Nanobody mutations against a bacterial amino acid-binding protein

Target, a bacterial amino acid-binding protein: MKIKQVSIFIENKAGTLSAPCKLLSDAGINIVTLCLADTNDFGIMRLIVKDWQKAKKLLESKDYAVKITDVVAIEVEDRPGGLASILSVLEKSKLNVEYMYAFTSGKNGRAVLVFCFENPDEAVQILSSKGINVLGETHIFQK

Starting nanobody, numbered sequentially along its chain: QVQLQESGGGLVQAGGSLRLSCAASGNTRLLLIMGWYRQAPGKEREFVAAIERPGLIGYADSVKGRFTISRDNAKNTVYLQMNSLKPEDTAVYYCASGDRDYWGQGTQVTVSS

A model of the two together, with the target as the first chain:
Amino acid sequence: MKIKQVSIFIENKAGTLSAPCKLLSDAGINIVTLCLADTNDFGIMRLIVKDWQKAKKLLESKDYAVKITDVVAIEVEDRPGGLASILSVLEKSKLNVEYMYAFTSGKNGRAVLVFCFENPDEAVQILSSKGINVLGETHIFQK
Amino acid sequence: QVQLQESGGGLVQAGGSLRLSCAASGNTRLLLIMGWYRQAPGKEREFVAAIERPGLIGYADSVKGRFTISRDNAKNTVYLQMNSLKPEDTAVYYCASGDRDYWGQGTQVTVSS
Repeated sequence: MKIKQVSIFIENKAGTLSAPCKLLSDAGINIVTLCLADTNDFGIMRLIVKDWQKAKKLLESKDYAVKITDVVAIEVEDRPGGLASILSVLEKSKLNVEYMYAFTSGKNGRAVLVFCFENPDEAVQILSSKGINVLGETHIFQK
Repeated sequence: QVQLQESGGGLVQAGGSLRLSCAASGNTRLLLIMGWYRQAPGKEREFVAAIERPGLIGYADSVKGRFTISRDNAKNTVYLQMNSLKPEDTAVYYCASGDRDYWGQGTQVTVSS
């Protein structure tokens, strides 16, 4: 179970972070979570949205550079050691993580992390075999 | 530890083309994002282009449409194809990691009118 992430290139100039968010908002596209990988010179905004195809089309129509990436959503215990436990499993399984970020939810002592793996299909198979809860689009976009 | 080495610079007439290469060695897992920067005499170093390992590419406005960045992950090499060169493109070109912790020594590009 993989989910789609929308990544866009952002020039690091005043006002360039709000513009794509407003564009999506005006089209009724809700951003479920995001991550900004920023440098002094440019940024990469990573977005999770339900209708990623509409988001991609809209952003490209405004000349944004857009890439769609497969990522994996993993449920973790939202307590001391919860993240470390998951990272230990990833290390022992020799799964290469490119980056990760979290949803802001902390309900019922559980949180959701989004991982970009070098090999996402391998990651899903290994994590599922170890009883780790890998979440699909139905769960992620459910209210 | 990462080491970066540029090559391919030189003298070219306006309107010409050059292809720069940046070979990376060491712990290349650290190189999710690679970039090209340039510094003309008496000016601050400026961003030219960046490429993320999954494939997202971005350019500075001044080079968009003329320059193309690409990456060979198997060879740990990043390229900058520079077409339609102008005298204003004259600079030392540097390859760098996205976090700018690792830099090459630079390669001189000189565009004559």

Every structure and binding effect described here is a computed prediction, not a measurement.

1. What is the call on G58→P in the nanobody's CDR2: keep, cut, or indifferent? Result: Cut; predicted binding worsens sharply. G58 only grazes target F9, and with proline there the nanobody cannot be placed reliably. The position may need glycine's small size or backbone freedom.

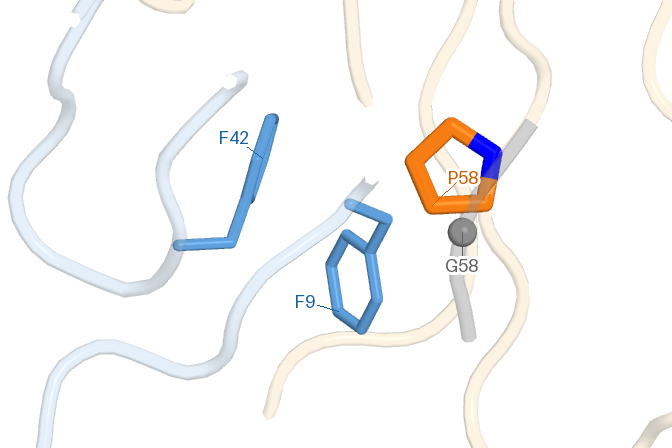
G58→P near target F9 and F42, with the old side chain gray, the new one orange and target residues blue. The close-ups each come from a single predicted structure, whose polar contacts are dashed; some don't hold up in repeat predictions, and the text doesn't count them.

2. Is the mutant with I57→A in CDR2 and G98→M in CDR3 predicted to bind worse than the working design? Result: No, it is predicted to bind better, and both mutations carry forward. Position 57 brushes target F9 and A65 either way. G98 hardly reaches target T39, whereas M98 lies against A37, D38, T39 and F42. Nanobody P54 also gains a backbone hydrogen bond to target K67, and nanobody K64 a salt bridge to target E11. Methionine's added packing plausibly helps, but neither mutation is tested alone.

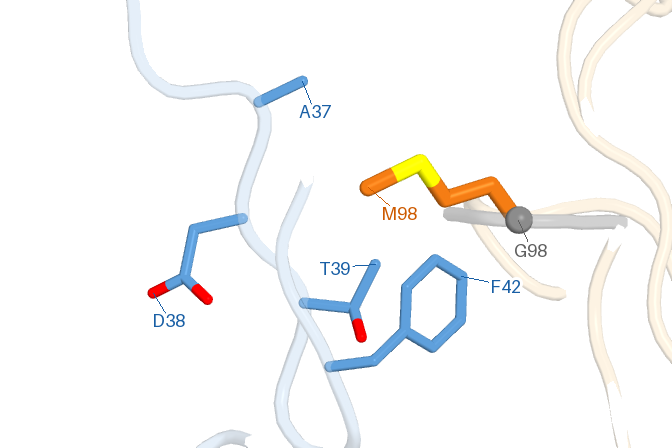
G98→M with target A37, D38, T39 and F42.

3. How does the mutant with L32→H in CDR1, L56→E in CDR2 and R100→G in CDR3 stack up against the working design? Result: Far behind in predicted binding, so it is dropped. Beforehand, L32 rests against target E98 and Y99, R100 pairs with target D41, and L56 nestles among target S7, I8, F9, I44, A65, V66 and K67. The mutant has no dependable pose. Putting a charge into L56's largely nonpolar patch is a likely cost, though all three mutations could contribute.

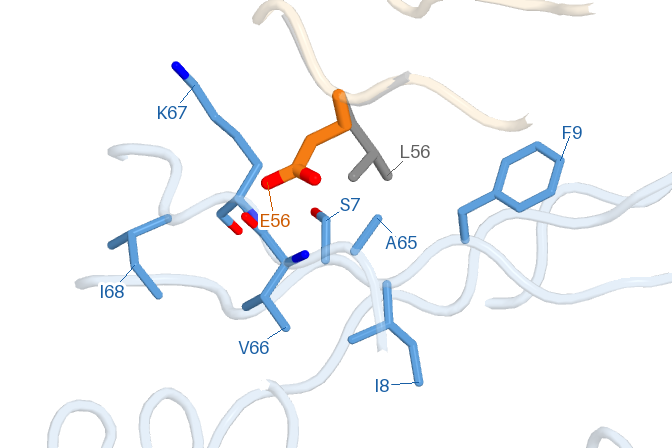
L56→E laid onto the earlier design's pose, with target S7 to F9 and A65 to I68.

4. Keep, cut, or indifferent on G58→Y with M98→L? Result: Cut; modelled binding is much weaker. G58 lightly touches target F9 and M98 spans target A37 to T39 and F42, but the mutant's placement is uncertain. Tyrosine may be too bulky, and branched leucine may fit less well than flexible methionine; the effects cannot be separated.

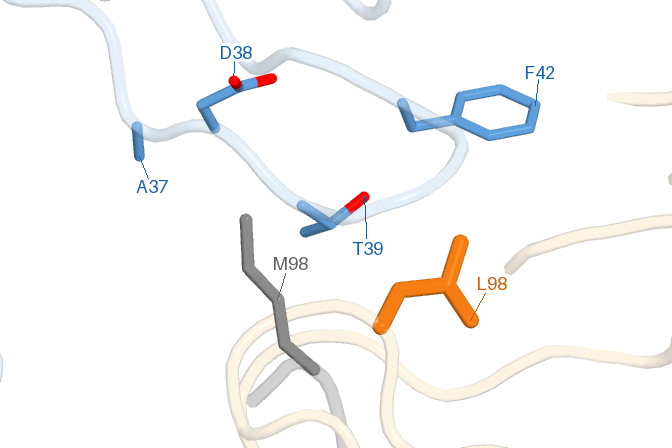
M98→L beside target A37, D38, T39 and F42.

5. Does combining R29→L in CDR1 with L56→I and G58→D weaken predicted binding relative to the working design? Result: Yes, predicted binding falls steeply, and none is kept. In the working design, R29 skims target E98, while L56 and G58 both meet target F9. No trustworthy pose emerges for the mutant. Aspartate beside that aromatic ring, or altered branching at 56, could disturb the fit.

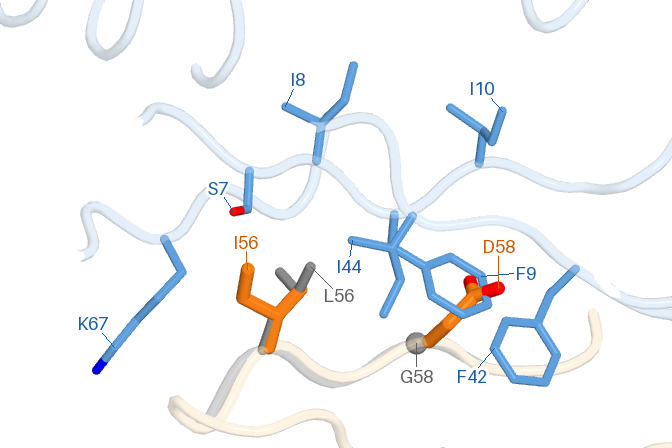
L56→I and G58→D laid onto the earlier design's pose, with target S7 to I10, F42, I44 and K67.

6. Where does P54→R in CDR2 stand against the working design? Result: Ahead in predicted binding, and it is adopted. Proline's backbone hydrogen bond to target K67 gives way to an arginine that leans on target T69, forms a salt bridge with E98 and hydrogen-bonds to the backbone of F117. These polar contacts seem to outweigh the loss of nanobody L32's packing against target Y99.

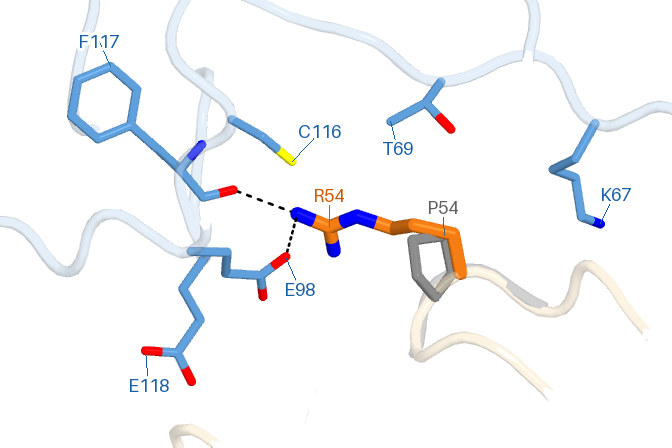
P54→R with target K67, T69, E98 and C116 to E118.

7. What is the verdict on E52→W in CDR2: keep, cut, or indifferent? Result: Cut; binding is expected to be far worse. Glutamate sits against target I44, and tryptophan keeps that contact while adding T69 and Y99. The contacts alone do not explain the drop, though a large neutral ring may suit the surroundings of target R46 less well than an acid does.

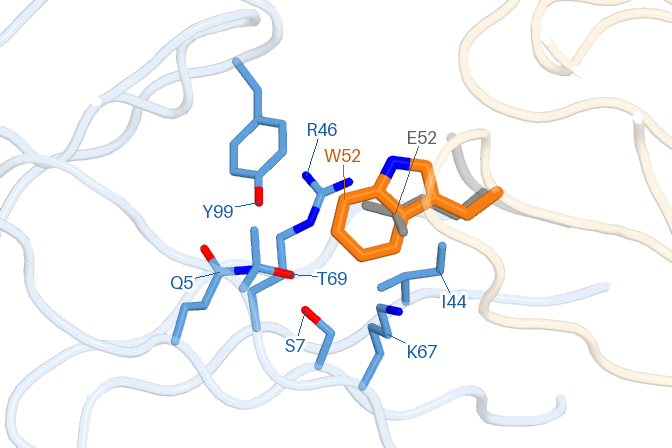
E52→W among target residues including I44, R46, T69 and Y99.

8. Is the L32→R mutant expected to bind worse than the working design? Result: Yes, it is predicted to be worse, so leucine stays. Both side chains press against target E98, and arginine adds a salt bridge to it. That pairing may not repay the cost of stripping water from the charges and immobilizing a long side chain.

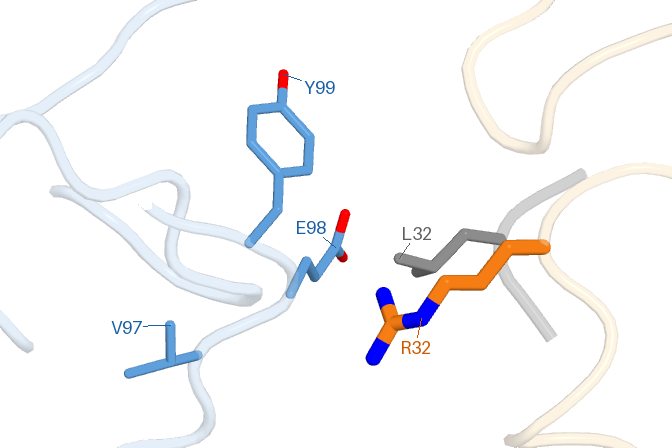
L32→R beside target V97, E98 and Y99.

9. How does R29→L with A50→M in CDR2 compare with the working design? Result: Roughly level in predicted binding, and neither carries forward. Position 29 trades a salt bridge with target E118 for faint contact with N96 and E118. M50 extends alanine's contact with target F42 to F9 and I44, and nanobody R54 gains a hydrogen bond to target E118's backbone. Gains and losses may cancel, or each may matter little.

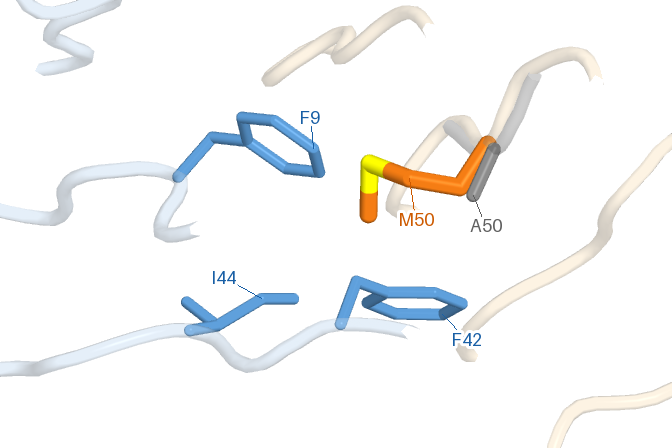
A50→M with target F9, F42 and I44.

10. Keep, cut, or indifferent on L32→I with L56→Y? Result: Cut; computed binding deteriorates greatly. The working design holds L32 against target E98 and L56 in the patch around target F9, I44 and V66, whereas the mutant has no convincing placement. Tyrosine may overfill that patch, although the change at 32 could share the blame.

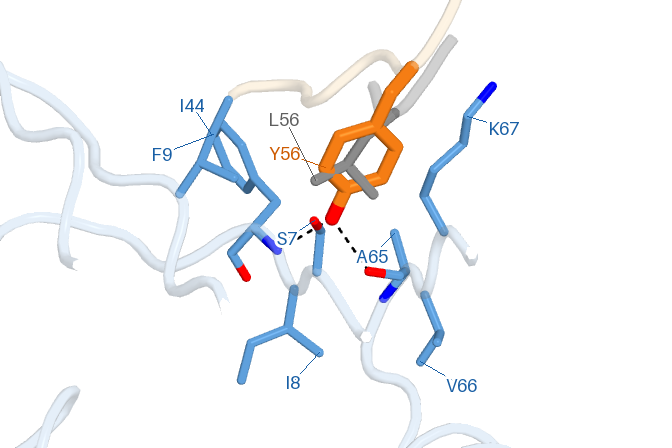
L56→Y with target S7 to F9, I44 and A65 to K67.

11. Does G58→L leave modelled binding weaker than the working design's? Result: Yes, far weaker by prediction, and glycine stays. Where glycine just brushes target F9, leucine sits against F9 and F42. However, nanobody F47 loses its packing with target F9 and D41, and nanobody L32 loses target E98. Added bulk at 58 appears to push other parts of the interface out of place.

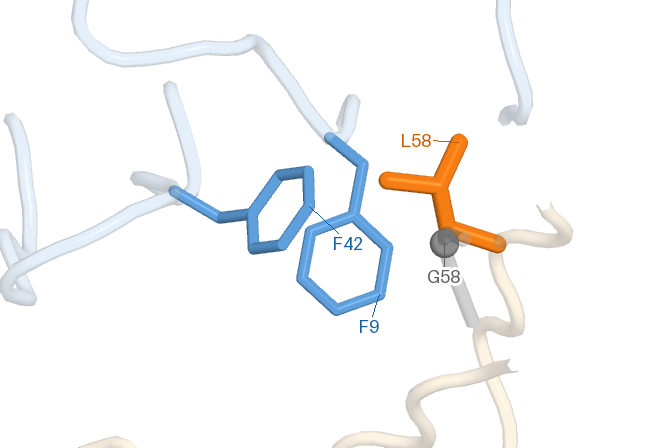
G58→L beside target F9 and F42.

12. How does L56→N with A57→I measure up to the working design? Result: Far behind in expected binding, and both are discarded. L56 has broad contact around target F9 and I44, A57 only skims target F9 and A65, and the mutant cannot be positioned with confidence. Since the starting design accommodates I57, swapping leucine for polar asparagine is the likelier cause.

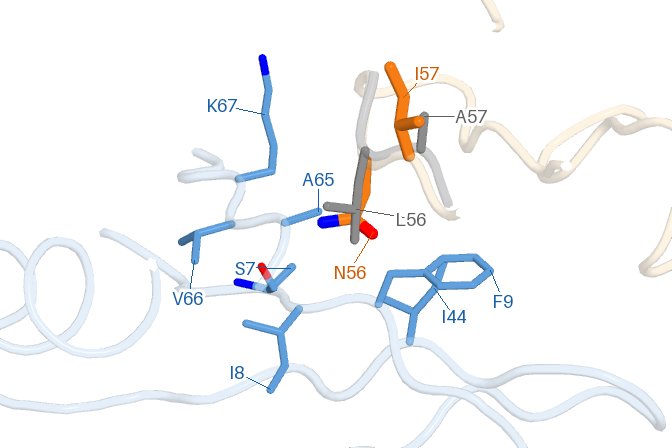
L56→N and A57→I with target S7 to F9, I44 and A65 to K67.

13. What is the call on L30→F in CDR1 with G58→K and Y59→R in CDR2: keep, cut, or indifferent? Result: Cut; predicted binding drops heavily. Position 30 goes from no stable contact to grazing target E98, and position 59 loses its light touch on target F9. Lysine, unlike glycine, presses on target F9 and F42. Nanobody R53 gains packing against target E98, but nanobody L32, I33 and F47 lose theirs against target E98, F42 and F9, respectively. The resemblance to G58→L suggests crowding again.

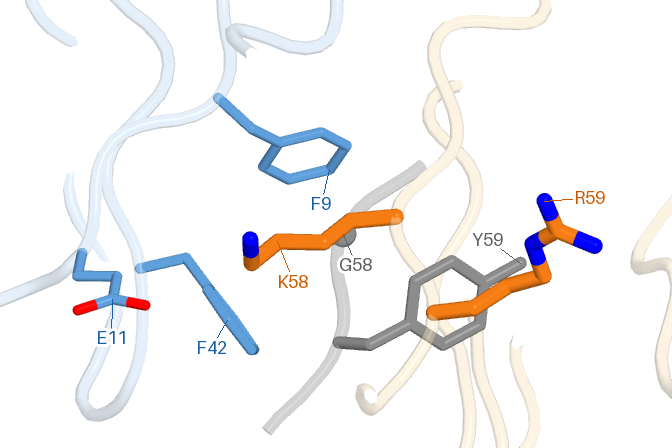
G58→K and Y59→R near target F9, E11 and F42.

14. Is the mutant with R29→K, R54→N and R100→K predicted to bind worse than the working design? Result: No, its predicted binding is better, and all three are kept. K29 gives up the salt bridge to target E118, only brushing it and N96. N54 replaces arginine's contacts with target T69, E98 and F117 with a hydrogen bond to T69. Position 100 has no persistent contact just before or after the change. Meanwhile, nanobody L32 regains target Y99, and nanobody M98 regains target D38 and T39. Smaller side chains may let the loops settle closer, but no single mutation can be credited.

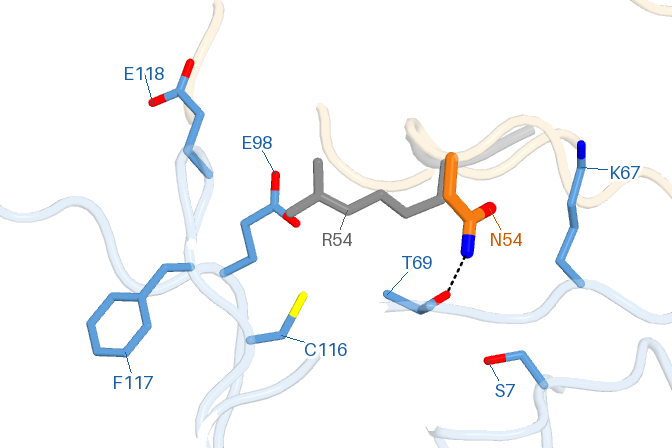
R54→N with target S7, K67, T69, E98 and C116 to E118.

15. How does I33→L in CDR1 stack up against the working design? Result: Behind it in modelled binding, so isoleucine stays. I33 contacts target F42 and I44, while leucine reaches only F42. Nanobody E52 also loses its packing against target I44, and nanobody M98 against target D38. Side-chain shape seems to matter here even at equal size.

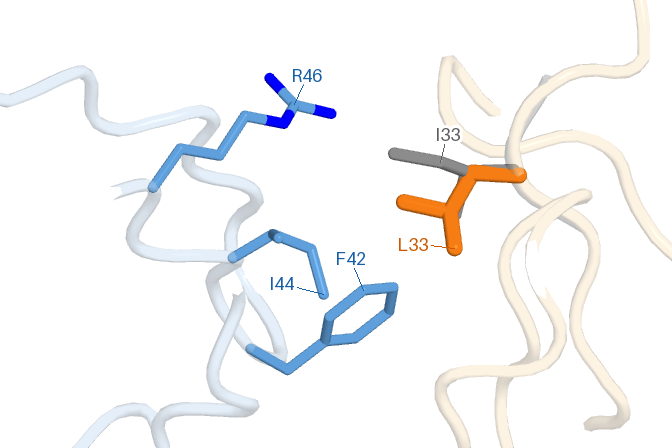
I33→L beside target F42, I44 and R46.

The best design overall is mutant 14, which is predicted to bind far better than the start. Its net mutations are R29→K, P54→N, I57→A, G98→M and R100→K.

Final nanobody: QVQLQESGGGLVQAGGSLRLSCAASGNTKLLLIMGWYRQAPGKEREFVAAIERNGLAGYADSVKGRFTISRDNAKNTVYLQMNSLKPEDTAVYYCASMDKDYWGQGTQVTVSS

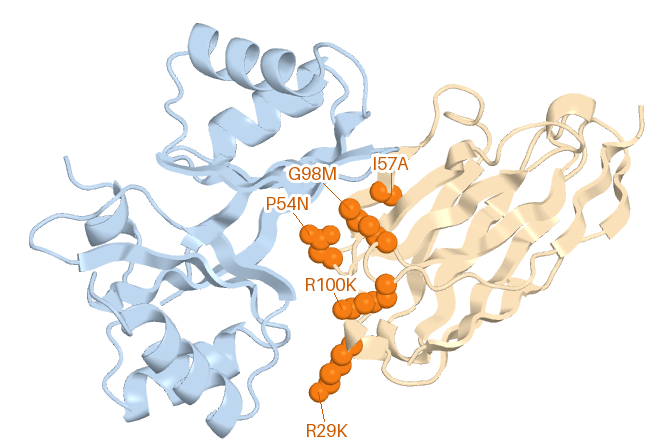
The whole final complex, with the target pale blue, the nanobody pale orange and side chains that differ from the start as orange spheres.

The predictions favor a closely fitted nonpolar surface over target F9, F42 and I44, supplied by nanobody I33, F47, A50 and L56. They also favor designs with methionine at 98 reaching target A37 to T39, leucine at 32 against target E98 and Y99, and glycine at 58. Polar partners surround this core: nanobody Y37 and N54 hydrogen-bond to target D41 and T69, while nanobody E52, R53, D61 and K64 form salt bridges with target R46, E98, K13 and E11, respectively.

On the nanobody, the predictions argue against adding a side chain at 58, or using tryptophan at 52, arginine at 32 or leucine at 33. Every mutant replacing L56 also fares far worse, though none changes it alone. An added contact or salt bridge is not enough in itself; this target appears to favor side chains that leave the surrounding fit intact.